The starting design was a 73-residue helical minibinder set against a glyoxalase/bleomycin resistance/dioxygenase family protein from Actinomycetota. All structures and binding effects described here were computed, and none was measured.

Target sequence: MTATEAPTIVTGVDFVSVPTQDIERAVAFYGATLGLRRSMYRPDRNFAEFETGTVTLSVLDPERMGVGSFQRNANHVALQVEDVAAARAELEARGVTFMGDIFDTGVCHMAFFADPDGNALMLHHRYAPRVPEG

Starting binder sequence: SREERRRKVQAVLAELRKVVPQAANIVADFVRMREEAGDPPDPEEVYSFGMQIFTYEGAEDLGREFEERIAAQ

Structure prediction before any mutation:
């Protein structure tokens, strides 16, 4: 007889926010360039949403919305891909400029870039199994 | 000053390159792209990105070496 699992308070992450200074440019990048499905677009409110399969990316212009000044995200959002080299090559063909070469940590591959507003992004794939008890 | 900022940024990049040249190339491209966009990074941003590369899964020893080199400046 297994013990009943305790309920958790947080059950997931619904969205993360990415600021922009130009909603149309950001929509073109996340929709057309990155190929994410757009689930909401309100250009009159400078707001859009894109689906990654696990989490919604919320894109908003804080200055046009009157809620604050633009501050780019310096902490990378890691976009999961199955093959970092192949995904990088496809995005390069679509006009994305990557920073340096693919970085291999011994457990994952990372390829660093930014969106048009300078928000930090990376392509990421972990190829090594996670080891319990570090 | 702008000249002092650039000098400090290049010093951080030089120390990163002594640890892992591939990481330094990543951060150097970050600096170049930010400068081309008219928003050059300050030295703390450059240091932070260098450290972040080593904090993303599995590179902690390299991060410690980079941190120690910067602290010795």
């Amino acid at each position: 007889m297994t013990a009943t699992e305790a309920p958790t308070i947080v059950t997931g992450v619904d969205f993360v926010s990415v600021p922009t200074q130009d909603i149309e440019r950001a929509v073109a990048f996340y929709g057309a360039t990155l190929g994410l499905r757009r689930s909401m677009y309100r250009p009159d409110r400078n707001f859009a949403e894109f689906e990654t399969g696990t989490v919604t990316l919320s894109v908003l212009d804080p200055e046009r919305m009157g809620v604050g000044s633009f501050q780019r995200n310096a902490n990378h959002v890691a976009l999961q891909v199955e093959d970092v080299a192949a995904a990088r090559a496809e995005l390069e063909a679509r006009g994305v400029t990557f920073m340096g070469d693919i970085f291999d940590t011994g457990v994952c591959h990372m390829a660093f870039f930014a969106d048009p507003d300078g928000n930090a992004l990376m392509l990421h794939h972990r190829y090594a199994p996670r080891v319990p008890e570090g | 000053s702008r000249e002092e900022r650039r000098r400090k940024v290049q010093a951080v990049l030089a120390e990163l390159r002594k640890v892992v040249p591939q990481a330094a190339n990543i951060v150097a491209d970050f600096v170049r792209m930010r400068e081309e966009a008219g928003d050059p990074p300050d030295p703390e941003e450059v240091y932070s990105f260098g450290m972040q590369i080593f904090t993303y899964e599995g590179a902690e020893d390299l991060g410690r070496e980079f941190e120690e080199r910067i602290a010795a400046q």

The binder sat on the target mainly through its second and third helices and the adjoining loops. Its Ile26, Phe30, Met33, Phe49 and Ile53 covered a hydrophobic patch formed by the target's Met99, Phe103 and Phe112. Just past helix 3, binder Tyr56 hydrogen-bonded to target His76 and lay against Met110, Phe112 and Met122, while binder Glu57 formed salt bridges with target Arg126 and Arg130. Elsewhere, binder Asp39 paired with target Arg72. This design was the first reference, the best so far against which each variant was compared.

The F30L/Q52H change was predicted to hurt binding severely. Binder Phe30 had rested on target Met99, and Gln52 had hydrogen-bonded to target Asn75. Leucine offers less surface and histidine places its polar atoms differently, so either could have mattered, but no reliable bound structure emerged to show which.

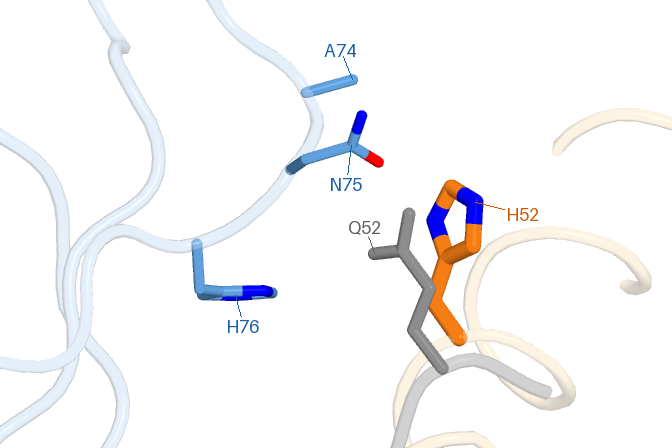
Q52H beside target Ala74, Asn75 and His76, with the old side chain in gray, the new one in orange and target residues in blue. Dashes in these pictures mark polar contacts in a single prediction; only those that persist from model to model count as bonds in the text.

The F30H/R34E/F54Y/Y56H variant was predicted to be a far worse binder than the reference and could not be placed with confidence. R34E removed a positive charge near target Arg72, which looks helpful on paper, and binder Phe54 had only grazed target Phe103. The likelier cost lay in putting smaller, more polar histidines at positions 30 and 56, both of which had met target methionines.

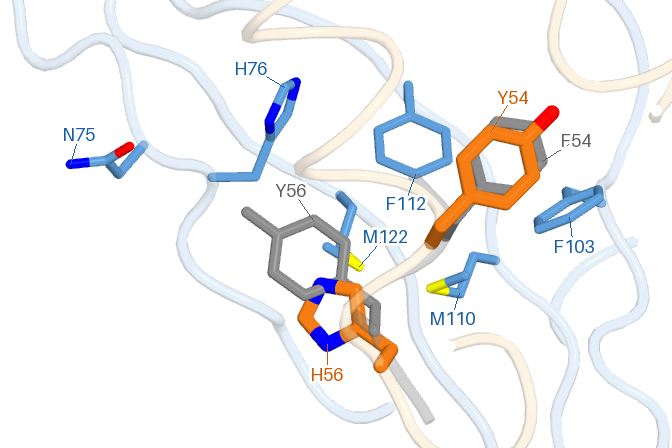
Y56H and F54Y with target His76, Phe103, Met110, Phe112 and Met122.

When Q22F/Y56G was introduced, predicted binding weakened sharply, leaving no dependable pose. Binder Gln22 had lain against target Phe103, a plausible partner for another ring. Glycine, however, removed the whole Tyr56 side chain and probably loosened its loop.

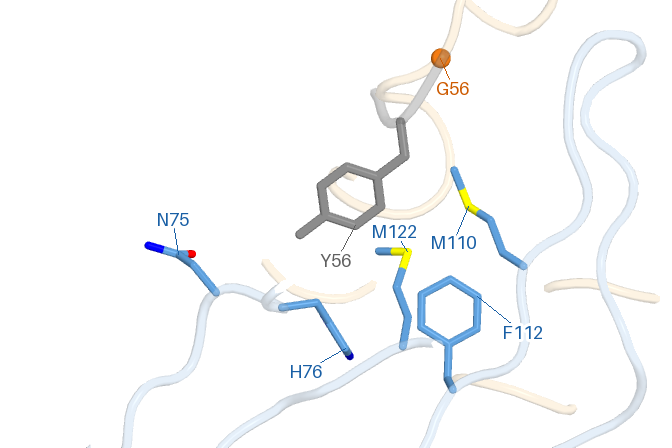
Y56G near target His76, Met110, Phe112 and Met122.

Binding was evaluated for I26A/F49P/I53V/Y56F, which brought a large predicted loss and an uncertain placement. All the replaced binder residues had touched target Phe112, and Ile26 had also reached Met99, Gly100 and Phe103. Shrinking them together probably hollowed out the interface, and proline may have disrupted helix 3.

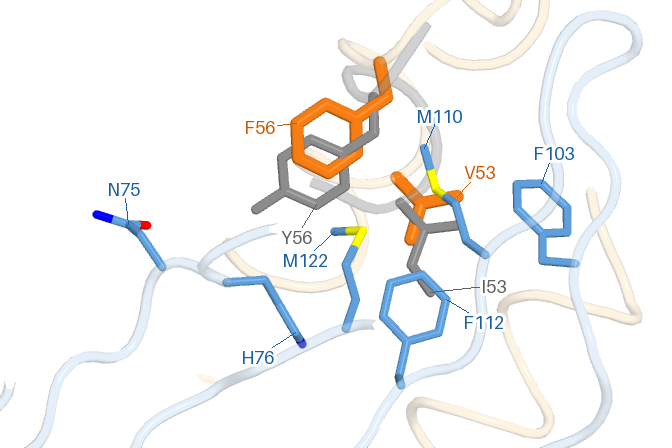
Y56F and I53V with target His76, Phe103, Met110 and Phe112.

The I26R/F49V change was predicted to hurt binding badly. Arginine brought a charge to the middle of the hydrophobic patch, while valine was probably too short to span target His76, Met99 and Phe112 as binder Phe49 had. Without a trustworthy pose, both explanations remained inferences.

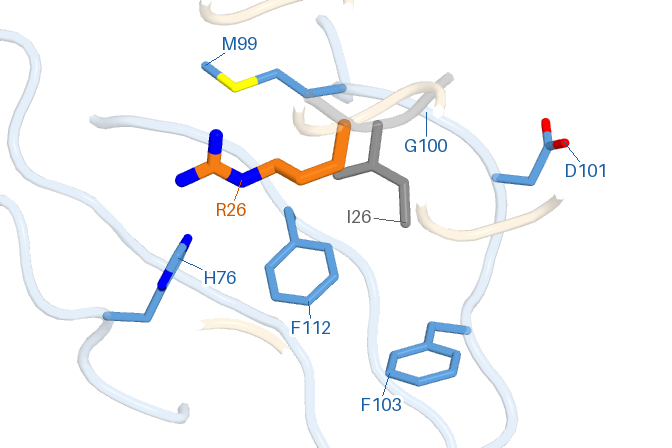
I26R among target Met99, Gly100, Phe103 and Phe112.

The F49I/Y56E variant was modelled as a worse binder than the reference. Binder Ile49 only brushed target His76, giving up the packing on Met99 and Phe112, and binder Met33 lost target Thr97. Glu56 abandoned the tyrosine's partners, instead touching target Cys108, hydrogen-bonding to His124 and forming salt bridges with Arg126 and Arg130. Its neighbour Glu57 lost its bonds to target Thr105 and His124. The new polar contacts apparently did not make up for the losses.

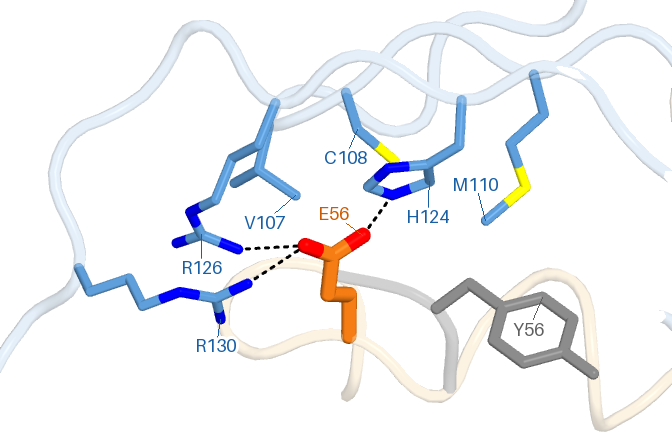
Y56E with target Cys108, His124, Arg126 and Arg130, the old binder laid onto the new pose.

With A23T/F30L/E45A/E57Q in the binder, predicted binding fell steeply, and the pose was unresolved. Binder Ala23 and Glu45 had made only glancing contact with the target. More probably, the damage came from neutralizing Glu57, the partner of target Arg126 and Arg130, or from again removing the Phe30 ring.

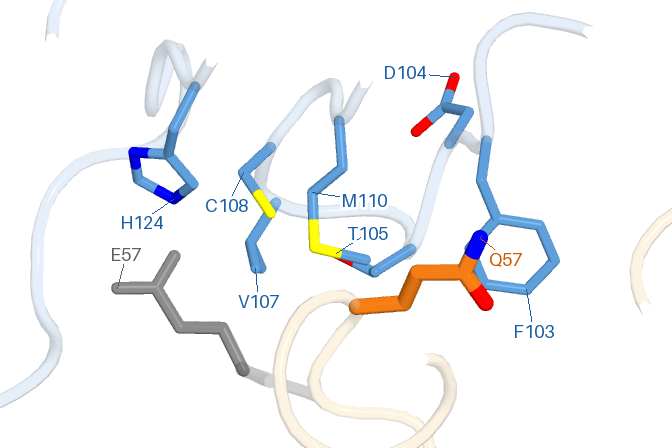
E57Q near target Thr105, Cys108 and His124, the variant laid onto the earlier design's pose.

Binding was evaluated for R34Q/D39Y/E45K/Y56E, which was predicted to weaken it greatly and gave no convincing complex. D39Y removed the acid that had paired with target Arg72, and E45K placed a positive charge near that same arginine. These may have outweighed any relief from removing binder Arg34, and the part played by Glu56 could not be separated.

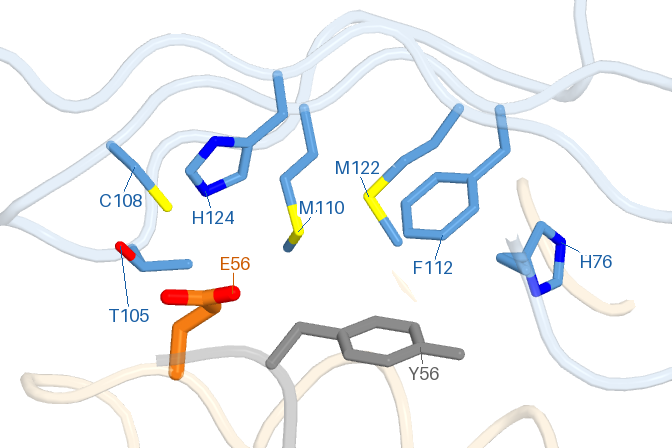
Y56E with target His76, Cys108, Met110 and His124.

The P21E/Y56F change was predicted to hurt binding heavily, with no settled pose. Phenylalanine kept the ring at binder position 56 but lacked the hydroxyl, so it probably lost hydrogen bonding to target His76. Binder Pro21 had no stable target contact, though it may have shaped the start of helix 2.

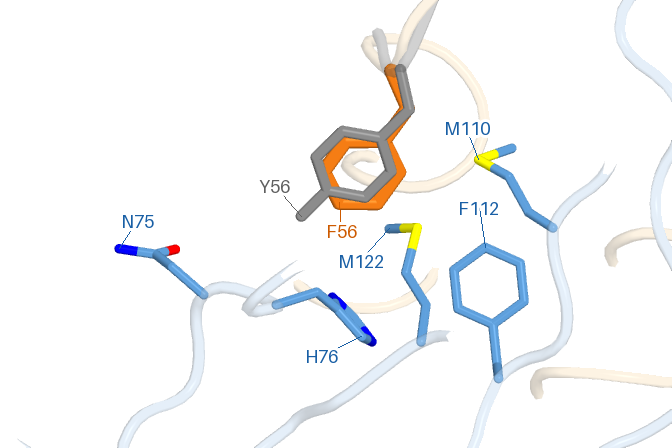
Y56F beside target His76, Met110, Phe112 and Met122.

The A37R/Y56E variant was predicted to be a better binder than the reference and replaced it. Binder Glu56 lay against target Thr105 and Cys108, hydrogen-bonded to His124 and formed a salt bridge with Arg126, while Glu57 let go of His124 and Arg130. Binder Gln52 gained a hydrogen bond to target His76, Phe54 settled on target Phe103, and Ala59 met target Thr105. Arg37, replacing an alanine with no lasting contact, sat near the like charge of target Arg72, which hardly explains a gain. Glutamate therefore seemed to suit this basic corner when Phe49 and Asp39 were retained, although neither mutation was tried alone.

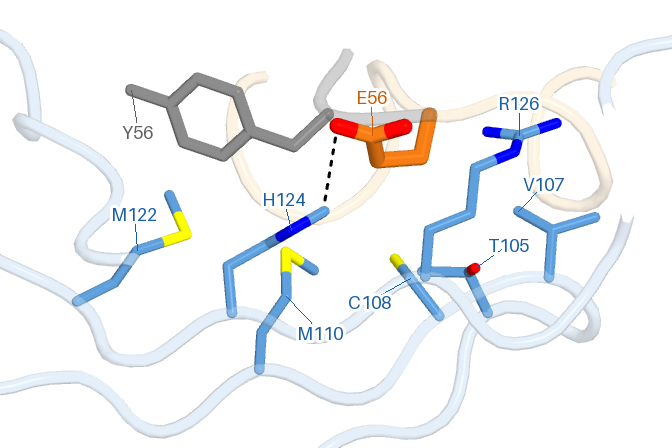
Y56E with target Thr105, Cys108, His124 and Arg126.

When N25D/F30H/F49I/I53L was introduced, predicted binding dropped far below the new reference, and no credible pose remained. Binder Asn25 had only skimmed target Gly100. The other mutations reshaped the surface covering target Met99, Phe103 and Phe112, and losing the phenylalanines probably spoiled that fit.

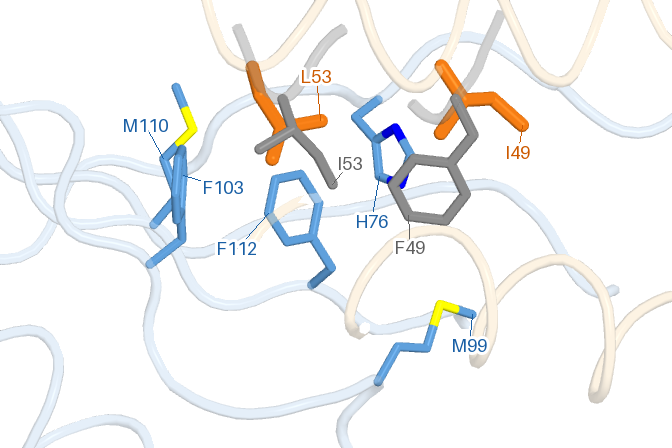
I53L and F49I against target His76, Met99, Phe103 and Phe112.

Binding was evaluated for V20S/E44R, which helped in the prediction, so both mutations were carried forward. Binder Val20 had packed against target Phe103, whereas serine scarcely reached it, and position 44 made no persistent contact before or after. The contacts did not explain the gain.

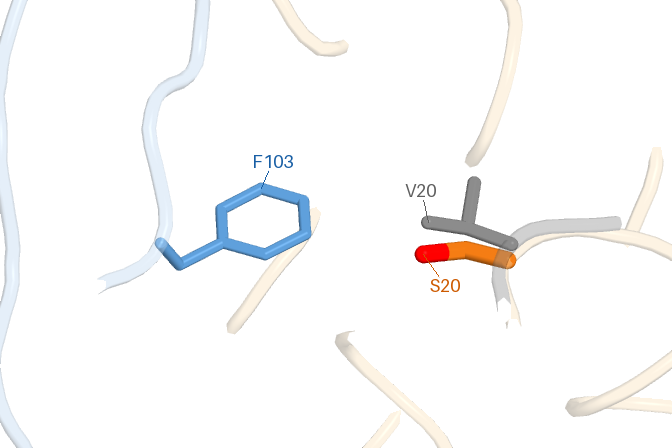
V20S beside target Phe103.

The P41A/E67A change was predicted to be about neutral for binding, and the reference stayed. Neither binder position, in a loop and in helix 4 respectively, engaged the target before or after. Binder Glu57 lost a contact with target Val107, at little apparent cost.

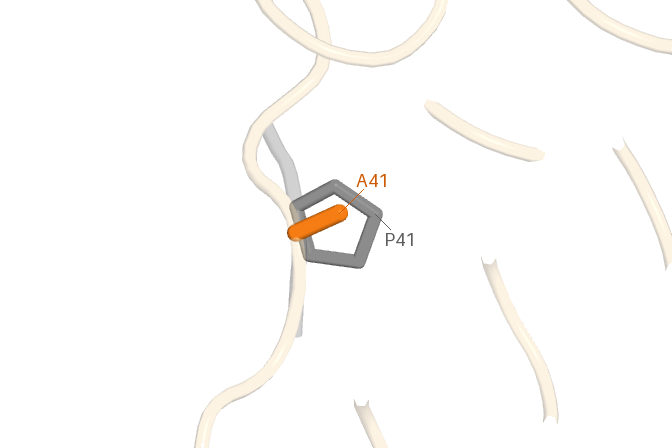
P41A, with no target residue close enough to be drawn.

The I26K/R34L/R37M/F49L variant was computed to be a much worse binder than the reference, with no reliable placement. Lysine put a charge into the hydrophobic patch, and leucine removed the Phe49 ring. R37M also gave up a hydrogen bond that binder Arg37 made, in this reference, to the backbone of target Pro116. Removing positive charges near target Arg72 was evidently not enough to compensate.

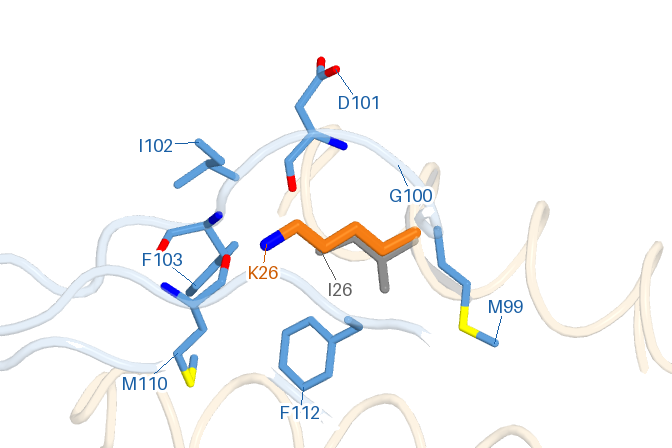
I26K near target Met99, Gly100, Phe103 and Phe112, the variant laid onto the earlier design's pose.

With S1G/D39E/P41A/T55S introduced, predicted binding improved, and this variant became the reference. Binder Glu39 kept the salt bridge that aspartate had made with target Arg72, and the other positions had no regular target contact. The longer acid may have reached the arginine more comfortably, but the contacts showed no clear cause.

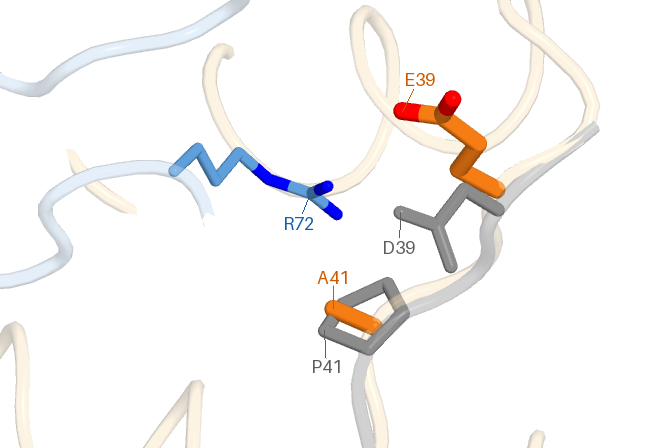
D39E and P41A with target Arg72.

Binding was evaluated for E39D/E56F, which hurt it in the prediction and was not kept. Binder Asp39 still paired with target Arg72, now joined by binder Glu45. Phe56 lay on target Met110 and Met122 but lost the glutamate's contacts with Thr105 and Cys108 and its hydrogen bond to His124. That exchange was the more visible cost, though the shorter acid at 39 may have contributed.

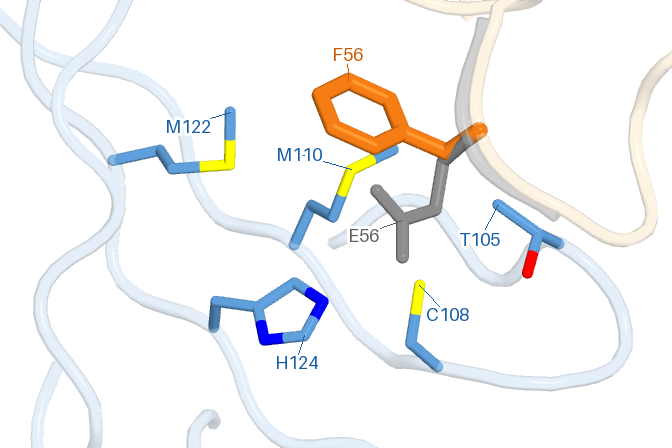
E56F with target Thr105, Cys108, Met110, Met122 and His124.

The F30Y/I53V/E56V/G58N change was predicted to hurt binding greatly. Binder Tyr30 and Val53 kept their predecessors' partners, and Asn58 gained a hydrogen bond to the backbone of target Thr105 and contact with Val107. Val56, however, retained only target Met110. Binder Phe49 also lost target Phe112, Glu57 lost Val107, and Ala59 lost Thr105, suggesting that both the hydrophobic centre and the loop had loosened.

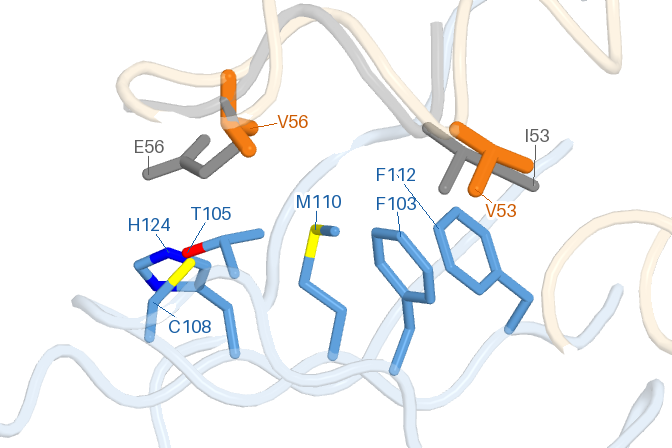
E56V and I53V with target Phe103, Met110, Phe112 and His124.

The best design overall carried S1G/V20S/A37R/D39E/P41A/E44R/T55S/Y56E. It was predicted to bind far better than the start, with a confidently modelled interface.

Final binder sequence: GREERRRKVQAVLAELRKVSPQAANIVADFVRMREERGEPADPREVYSFGMQIFSEEGAEDLGREFEERIAAQ

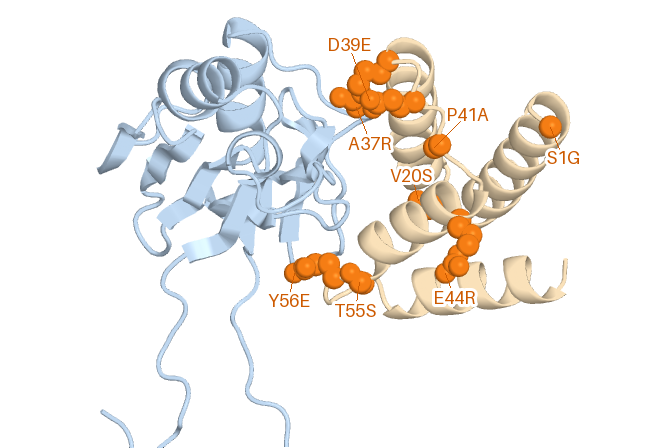
The final complex, with the target in pale blue, the binder in pale orange and side chains that differ from the start as orange spheres.

For this target, the predictions favored a hydrophobic centre with polar contacts around it. Binder Ile26, Phe30, Phe49 and Ile53, supported by Met33 and Phe54, covered target Met99, Phe103 and Phe112. Every variant that altered 26, 30, 49 or 53 fared worse, though always alongside other mutations. Around them, binder Gln22 and Asp29 hydrogen-bonded to the target backbone at Ile102 and Gly100, and Gln52 to target Asn75 and His76. Acids were favored at binder 39, facing target Arg72, and at 56 and 57, facing target His124 and Arg126, with Glu56 paying off only in a design that kept the hydrophobic centre and the acid at 39. The predictions argued against a positive charge at 26, smaller side chains in the centre, loss of those acids, and a purely hydrophobic residue at 56.